# Side-chain replacements in a minibinder against a DUF4180 domain-containing protein

The target was a DUF4180 domain-containing protein from Bacteroidota, or possibly one domain of it: MQIKAHKVQNKEIAEIVSDEIILKTKDDALDLMGSLYYQGFEKIILHEKDISPSFFDLKSGFAGEVLQKFSNYRMQLAIVGDFEKYTSKALRDFIYECNKGKLVNFVSSVSFAID

The starting design was an 89-residue minibinder: SKEKGREVAERKVSEGLAEAVGPEARRAAKVQVLFIVELFLRTFGKPESAEANARRLAEAKEAIEANFDEGFDPDRILSIVLEFMGGVR

Predicted structure:
């Protein structure tokens, strides 16, 4: 796992670069957040391929747990990937609602995640 | 590093306490401070010190809550946070 730092204006953003799934449990989220929060990062960018598919199965409850952690620490998350491939109405509605805010966003590229 | 983490925590806690104007903002700041100390222990605490660190955390949380709930004392809260973080092993 490597961290690619982005500095945009006064915001420190951490892009996680990985060849493996790095977010499988809520404990993985806390470990990642702890290491980055205390380095001064305010936003984390994860790539969809590095997140357990259970995140995108809403009945697993995993997405809700992760969002709650980011809310508790007031830390932002962007997930970069191809979300058009998902056909579940519940998941599409969830992504749409998240994208109205700035806490957790689902975007198609790193450049959109940095914005 | 633990030293940089303490610097980040000091800044975040100070900013949150300065913004805690009114009962709702104070409640939000309390939640944030408690999560910051928990996350710090998770990040920097050593497994062989887990029991001692857990006792330190419980004591710090009780003191933090008291200084939010029984008379808001932001200077004392920040002092408790920094003392806790300095003692995590």
């Amino acid at each position: 796992m490597q961290i690619k730092a982005h500095k945009v204006q006064n915001k420190e953003i951490a892009e996680i670069v990985s060849d493996e799934i790095i977010l499988k449990t809520k404990d993985d989220a806390l470990d990642l957040m702890g290491s980055l929060y205390y380095q001064g990062f305010e936003k984390i960018i994860l790539h969809e391929k590095d997140i357990s598919p259970s995140f995108f199965d809403l009945k697993s409850g995993f997405a809700g747990e992760v969002l709650q952690k980011f809310s508790n620490y007031r830390m932002q998350l962007a997930i970069v990937g191809d979300f058009e491939k998902y056909t579940s109405k519940a998941l599409r509605d969830f992504i749409y609602e998240c994208n109205k805010g700035k806490l957790v966003n689902f975007v198609s590229s790193v450049s959109f995640a940095i914005d | 590093s633990k030293e940089k983490g303490r610097e980040v925590a000091e800044r975040k806690v100070s900013e949150g306490l300065a913004e805690a104007v009114g009962p709702e903002a104070r409640r939000a700041a309390k939640v944030q401070v408690l999560f910051i100390v928990e996350l710090f222990l998770r990040t920097f605490g050593k497994p062989e010190s887990a029991e001692a660190n857990a006792r330190r955390l419980a004591e710090a949380k009780e003191a933090i809550e008291a200084n939010f709930d029984e008379g808001f004392d932001p200077d004392r809260i920040l002092s408790i946070v920094l003392e806790f973080m300095g003692g995590v092993r």

The site comprised the target's helical residues D27, L30, D31, G34, S35, Y37, Y38, Q39, K69, S71, N72 and Y73, and its loop residues G40, E42 and R74. In the starting design, binder helix 2 laid I36, L39, F40, T43 and F44 over the patch formed by target G34, Y37, Y38 and Y73. On the same helix, Q32 met target R74, F35 met target N72 and Y73, and R42 met target D27, L30 and D31. From helix 1, K4 rested against target Q39, and V8 against target Y38 and G40.

All structures and binding changes described here were computed predictions, not experimental observations. Each mutant was built on, and compared with, the best design up to that point, called the template.

## I36F

After I36F in helix 2, the binder was predicted to hold the target more loosely than the template did. I36 had packed against target Y37 and hydrogen-bonded through its backbone to target Y38. The mutant could not be placed reliably, so its contacts were unknown, but a rigid phenyl ring may have been a poor fit beside the tyrosines. I36 was retained.

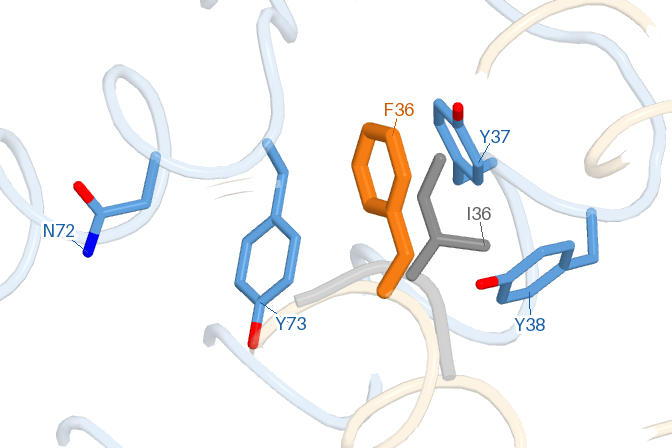
Binder I36F near target Y37, Y38, N72 and Y73, with the old side chain in gray, the new one in orange and target residues in blue. Only one of the repeated predictions is pictured each time, with dashes for its possible hydrogen bonds; the description keeps to bonds found in a majority of the models.

## A28E

For A28E in helix 2, the predicted consequence was that binding improved. Both alanine and glutamate only grazed target R74, so direct contacts did not explain the gain. A negative charge near the arginine may have supplied longer-range attraction. This mutant became the template.

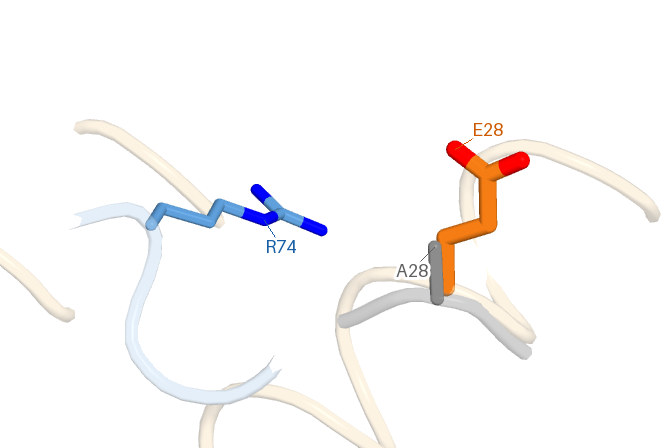
Binder A28E beside target R74.

## E28P and F35P

When E28P and F35P were examined together, modelled binding was greatly diminished. In the template, E28 lay at the fringe of target R74 and F35 rested on target N72 and Y73; the mutant had no dependable bound arrangement. Proline lacks the amide hydrogen needed for helical hydrogen bonding, so the pair may have distorted helix 2. Their effects could not be separated, and neither was kept.

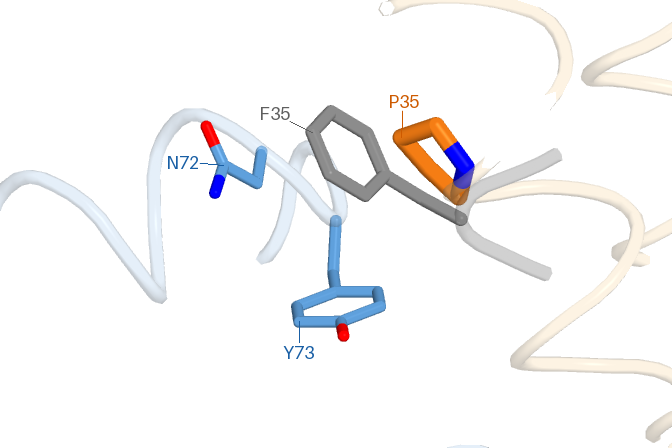
Binder F35P near target N72 and Y73, with the mutant superimposed on the template's pose.

## R42K

As long as R42K was included, the binder was expected to underperform the template by a wide margin. From helix 2, R42 had formed salt bridges with target D27 and D31, hydrogen-bonded to the D27 backbone and lain against target L30. The lysine mutant's position on the target was uncertain. Because the charge was preserved, the site probably needed arginine's reach and its flat guanidinium group, which can engage several acceptors at once. R42 stayed.

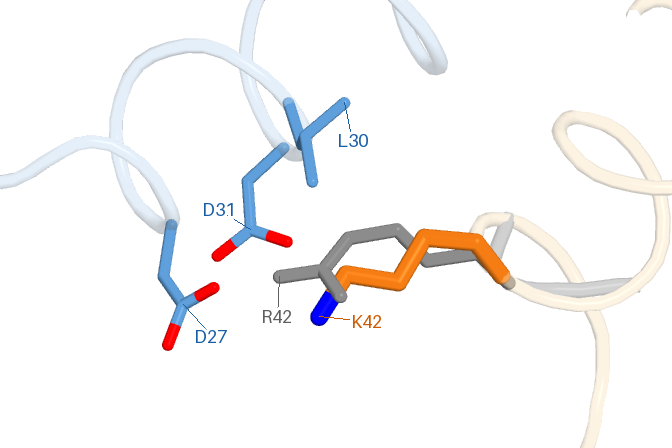
Binder R42K with target D27, L30 and D31.

## F35Y

With F35Y swapped in, the binder ended up with about the same predicted affinity as the template. The ring on helix 2 still lay against target N72 and Y73, and tyrosine added a hydrogen bond to N72. That bond may only have repaid the cost of taking the polar groups out of water. The replacement was not adopted.

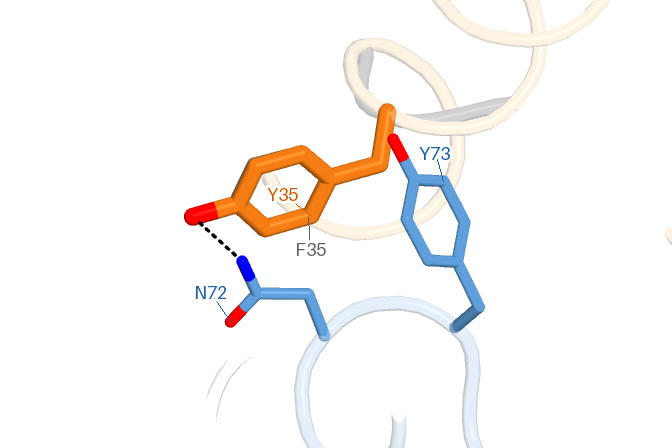
Binder F35Y beside target N72 and Y73.

## F35D

F35D made predicted binding stronger. Aspartate preserved the packing against target N72 and Y73, hydrogen-bonded to N72 and formed a salt bridge with target K69. Elsewhere, binder E19 gained a salt bridge with target R74, and binder K12 and V31 met target Y37 and N72, respectively, while binder F40 lost a backbone hydrogen bond to target Y38.

Tyrosine had also bonded to N72 without benefit, so the charge pairing with K69, or the accompanying adjustments, seemed the likelier cause. F35D joined A28E in the template.

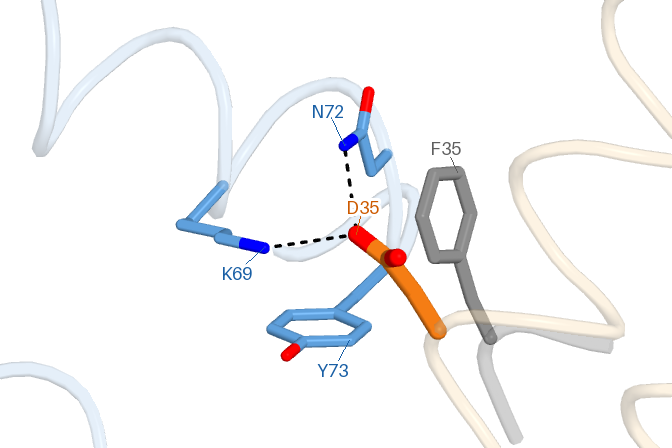
Binder F35D with target K69, N72 and Y73.

## K4R

After K4R in helix 1, the modelled binder held the target about as tightly as the template did. Either side chain donated a hydrogen bond to the backbone of target Q39, suggesting that lysine already supplied what this contact could use. The template kept K4.

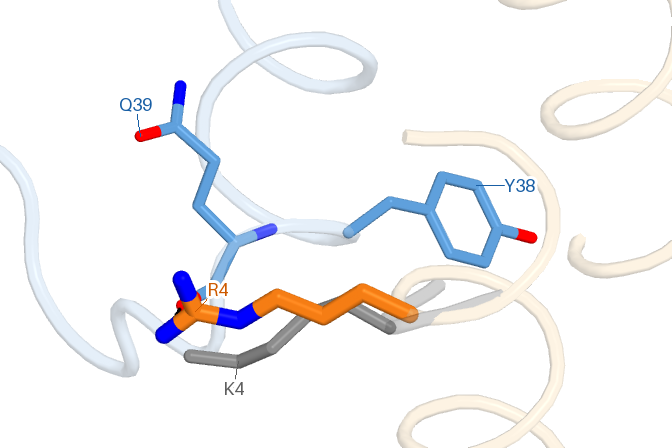
Binder K4R near target Y38 and Q39.

## A29W

For A29W in helix 2, the computed result was that binding worsened sharply. Tryptophan, like alanine, made only marginal contact with target R74. However, the salt bridges from binder K12 to target E42 and from binder D35 to target K69 disappeared, as did the contact of binder V31 with target N72. The bulky indole may have displaced the surrounding helices while offering nothing in return. It was discarded.

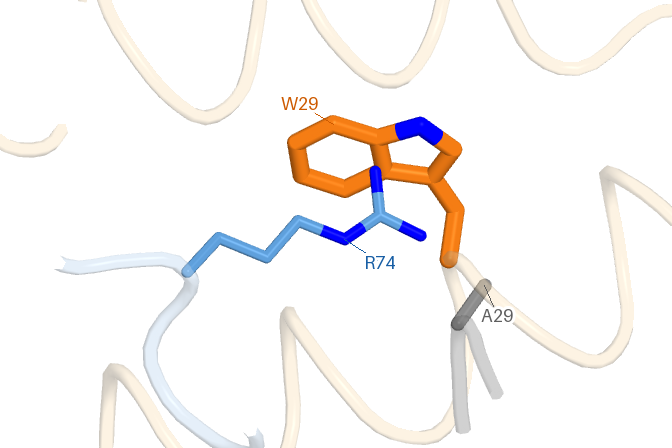
Binder A29W beside target R74.

## E28K

When E28K was examined, predicted binding was diminished. Glutamate had brushed target R74, whereas lysine made no lasting contact with the target, and binder Q32, a turn along helix 2, lost its hydrogen bond to R74. Together with the gain from A28E, this suggested that the surroundings of R74 favored negative charge on the binder. E28 remained.

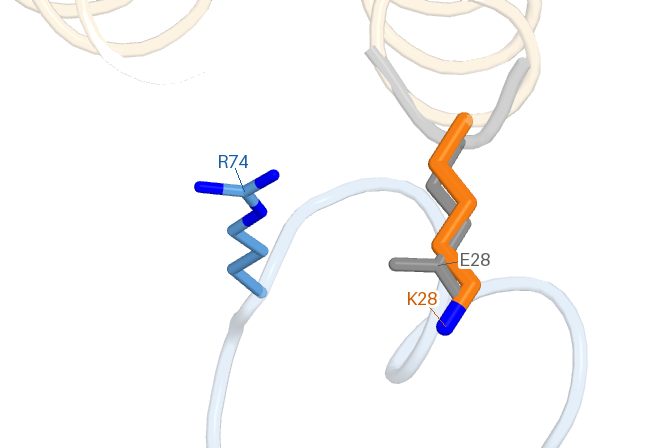
Binder E28K near target R74.

## I36E

With I36E included, the binder was predicted to underperform the template. Glutamate kept the backbone hydrogen bond to target Y38, and its side chain both packed against and hydrogen-bonded to target Y37 and Y38. The backbones of binder D35 and F40 gained bonds to target Y73 and Y38, respectively. Against this, D35 lost its salt bridge with target K69, binder V8 left target G40, and binder V31 left target N72.

Placing a carboxylate among aromatic rings probably cost more in lost hydration than the new hydrogen bonds returned. The template was unchanged.

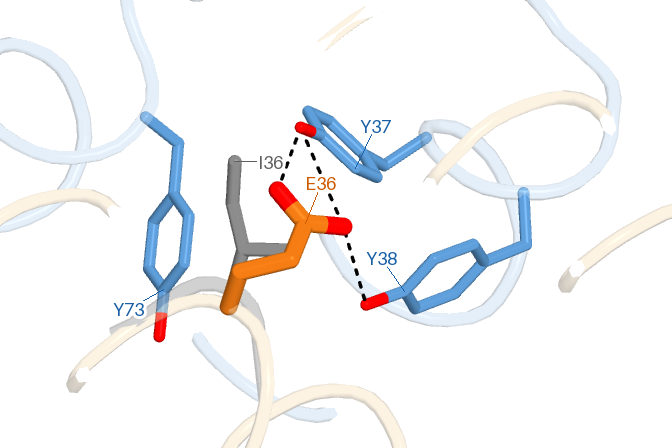
Binder I36E with target Y37, Y38 and Y73.

## G16I

Swapping in G16I yielded a stronger predicted binder. Glycine on helix 1 had scarcely reached target R74, whereas isoleucine packed against it, although binder V31 lost contact with target N72. Arginine offers a hydrocarbon stem as well as a charge, and isoleucine may have covered that surface. Removing a flexible glycine may also have steadied the helix. G16I was carried forward with A28E and F35D.

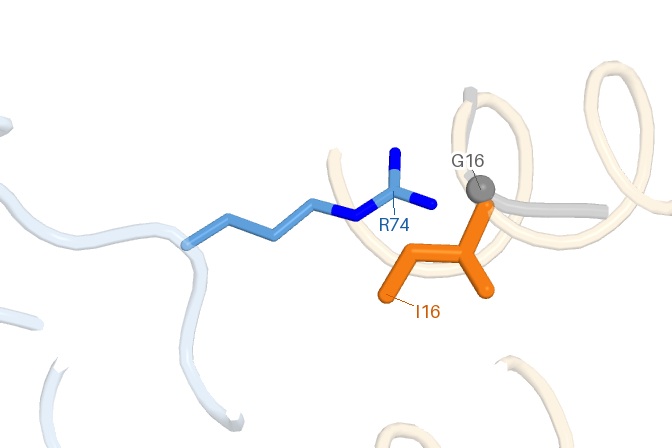
Binder G16I beside target R74.

## K2I

K2I made no appreciable difference to computed binding. Neither residue at this position, near the start of helix 1, engaged the target consistently. Binder K4 lost its hydrogen bond to the backbone of target Q39, and binder L39 its contact with target L30, apparently at little cost. The replacement was left out.

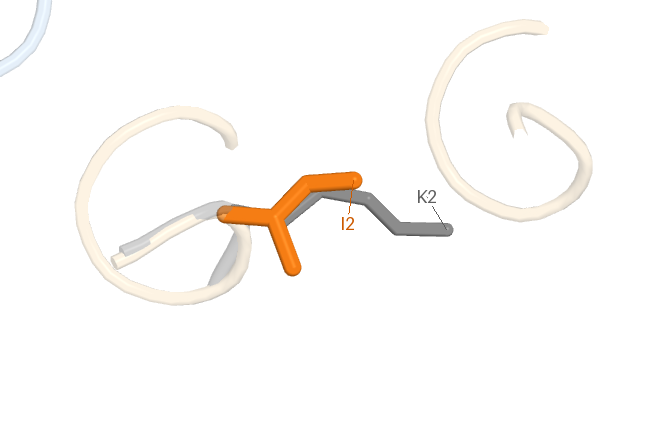
Binder K2I, with no target residue near enough to be drawn.

## T43A

After T43A in helix 2, the binder was expected to grip the target more loosely than the template did. Threonine had covered target G34 and Y38, while alanine reached only G34. Binder M85 gained contact with Y38, and binder L39 lost contact with target L30. Glycine leaves a shallow hollow on a helix, and threonine probably filled the space between G34 and Y38 better than alanine could. T43 was retained.

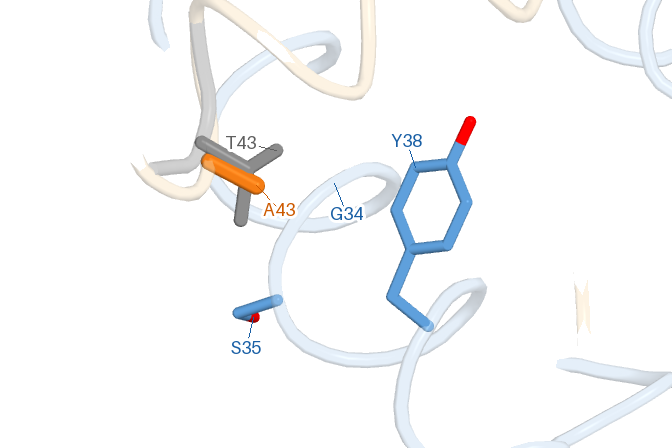
Binder T43A with target G34, S35 and Y38.

## E19D and F40W

For E19D and F40W together, the predicted consequence was that binding improved. On helix 1, the shorter D19 kept the salt bridge with target R74 and also packed against it. On helix 2, W40 lay against target Y38, as phenylalanine had. Binder M85 in helix 4 also met Y38, while binder K4 lost its bond to the target Q39 backbone and binder L39 left target L30.

A closer fit at R74, a broader aromatic face at Y38, or both could have been responsible, as neither replacement was tested alone. Both entered the template.

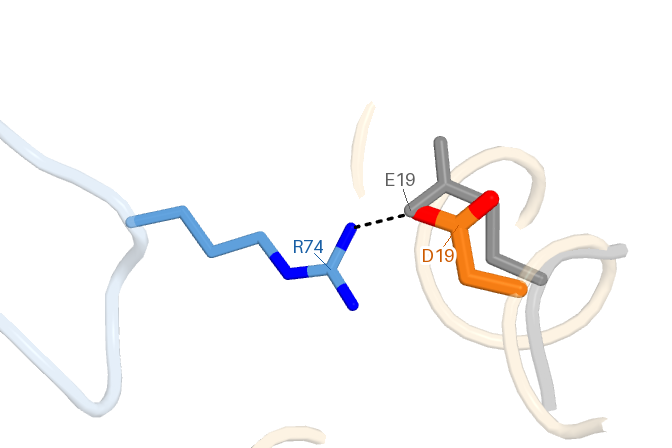
Binder E19D beside target R74.

## A9V and K12T

When A9V and K12T were examined together in helix 1, modelled binding was diminished. Valine packed against target Y38, which alanine had only skimmed. Threonine hydrogen-bonded to target Y37, giving up lysine's packing there and its salt bridge with target E42. Binder S1 and G5 gained backbone-to-backbone bonds with Y38, binder V8 moved from target Y38 and G40 to Y37, and binder Q32 lost its hydrogen bond to target R74.

The missing charge pair or a shift of helix 1 may have caused the decline, which could not be assigned to either replacement. Neither was kept.

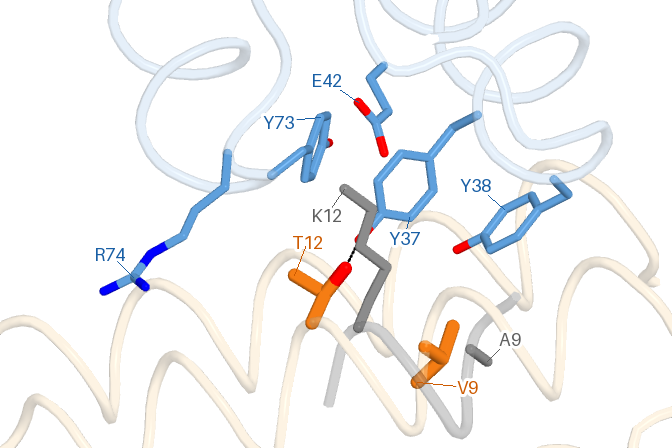
Binder K12T and A9V with target Y37, Y38, E42, Y73 and R74.

## R42E

As long as it carried R42E, the binder was predicted to fall far short of the template. Arginine's interactions with target D27, L30 and D31 vanished, and glutamate found no stable partner. The salt bridges from binder K12 to the target's own E42 and from binder D35 to target K69 also broke, and binder V8 traded target G40 for Y37. Repulsion from the aspartates was plausible, although R42K suggested that losing the guanidinium group was damaging enough. R42 again stayed.

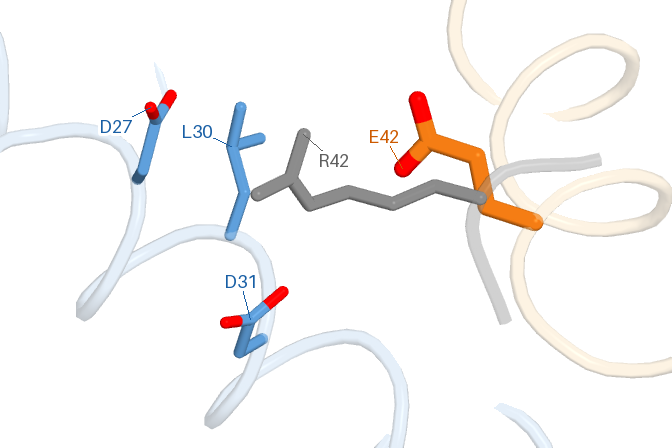
Binder R42E near target D27, L30 and D31.

## F44L

With F44L swapped into helix 2, the design ended up a much weaker predicted binder. Phenylalanine had rested on target Y38, whereas leucine made no persistent target contact. Neighboring binder T43 also lost Y38, and binder V8 shifted from target G40 to Y37. Hydrophobicity alone seemed insufficient, and the reach and flat face of the ring were probably needed to enclose Y38. The template kept F44.

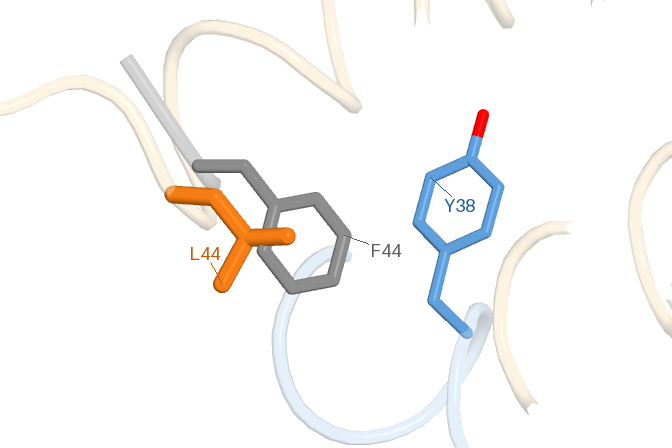
Binder F44L beside target Y38.

## I36L

I36L made predicted binding weaker. Leucine kept the contact with target Y37 and the backbone bond to target Y38, and also reached target Y73. Binder D35 exchanged its salt bridge with target K69 for a backbone bond to Y73, and binder T43 exchanged its packing against Y38 for a bond to the target G34 backbone. Binder A9 met Y38, while binder R42 no longer packed against target D27.

Since phenylalanine, glutamate and even the isomer leucine all fared worse, the β-branched shape of isoleucine probably helped to seat helix 2. I36 was retained.

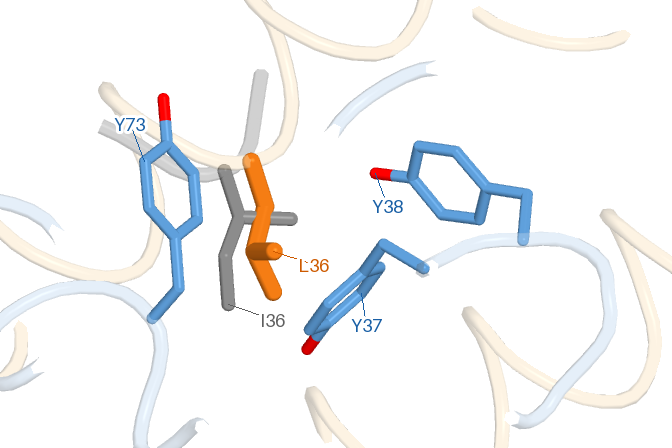
Binder I36L with target Y37, Y38 and Y73.

## The final design

The best design combined A28E, F35D, G16I, E19D and F40W. Its interface was modelled with confidence, and it was predicted to bind far better than the starting design.

Its sequence was: SKEKGREVAERKVSEILADAVGPEARREAKVQVLDIVELWLRTFGKPESAEANARRLAEAKEAIEANFDEGFDPDRILSIVLEFMGGVR

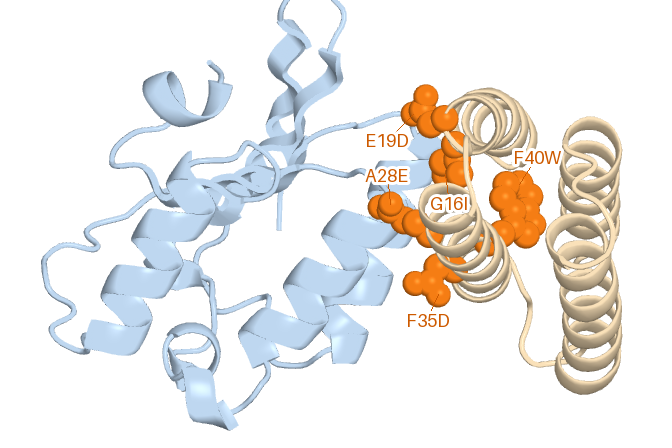
The whole final complex, with the target in pale blue, the binder in pale orange and the side chains that differ from the start as orange spheres.

## What the target wanted from a binder

The predictions favored a closely fitted, largely nonpolar center over target G34, Y37, Y38 and Y73. Binder I36, L39, W40, T43 and F44 carried it, with V8 and M85 adding cover around Y38. The preferred side chains were isoleucine at position 36, threonine over alanine at 43 and an aromatic ring at 44. Tryptophan at 40 was supported only in combination with E19D.

Around this center, the predictions favored complementary charges: binder R42 against target D27 and D31, binder D35 against target K69, and an acidic binder residue at 28 near target R74. Binder I16 supplied nonpolar packing against R74, which binder D19 and Q32 also engaged. Binder R11 and K12 paired with target E42 in the final model, although neither was tested alone.

The predictions disfavored lysine or glutamate at binder position 42, lysine at 28, tryptophan at 29, leucine at 44 and changes of shape or charge at 36, as well as the paired prolines in helix 2 and A9V with K12T. Added hydrogen bonds were not enough by themselves, and mutants that gained them while giving up an existing salt bridge were predicted to bind less well.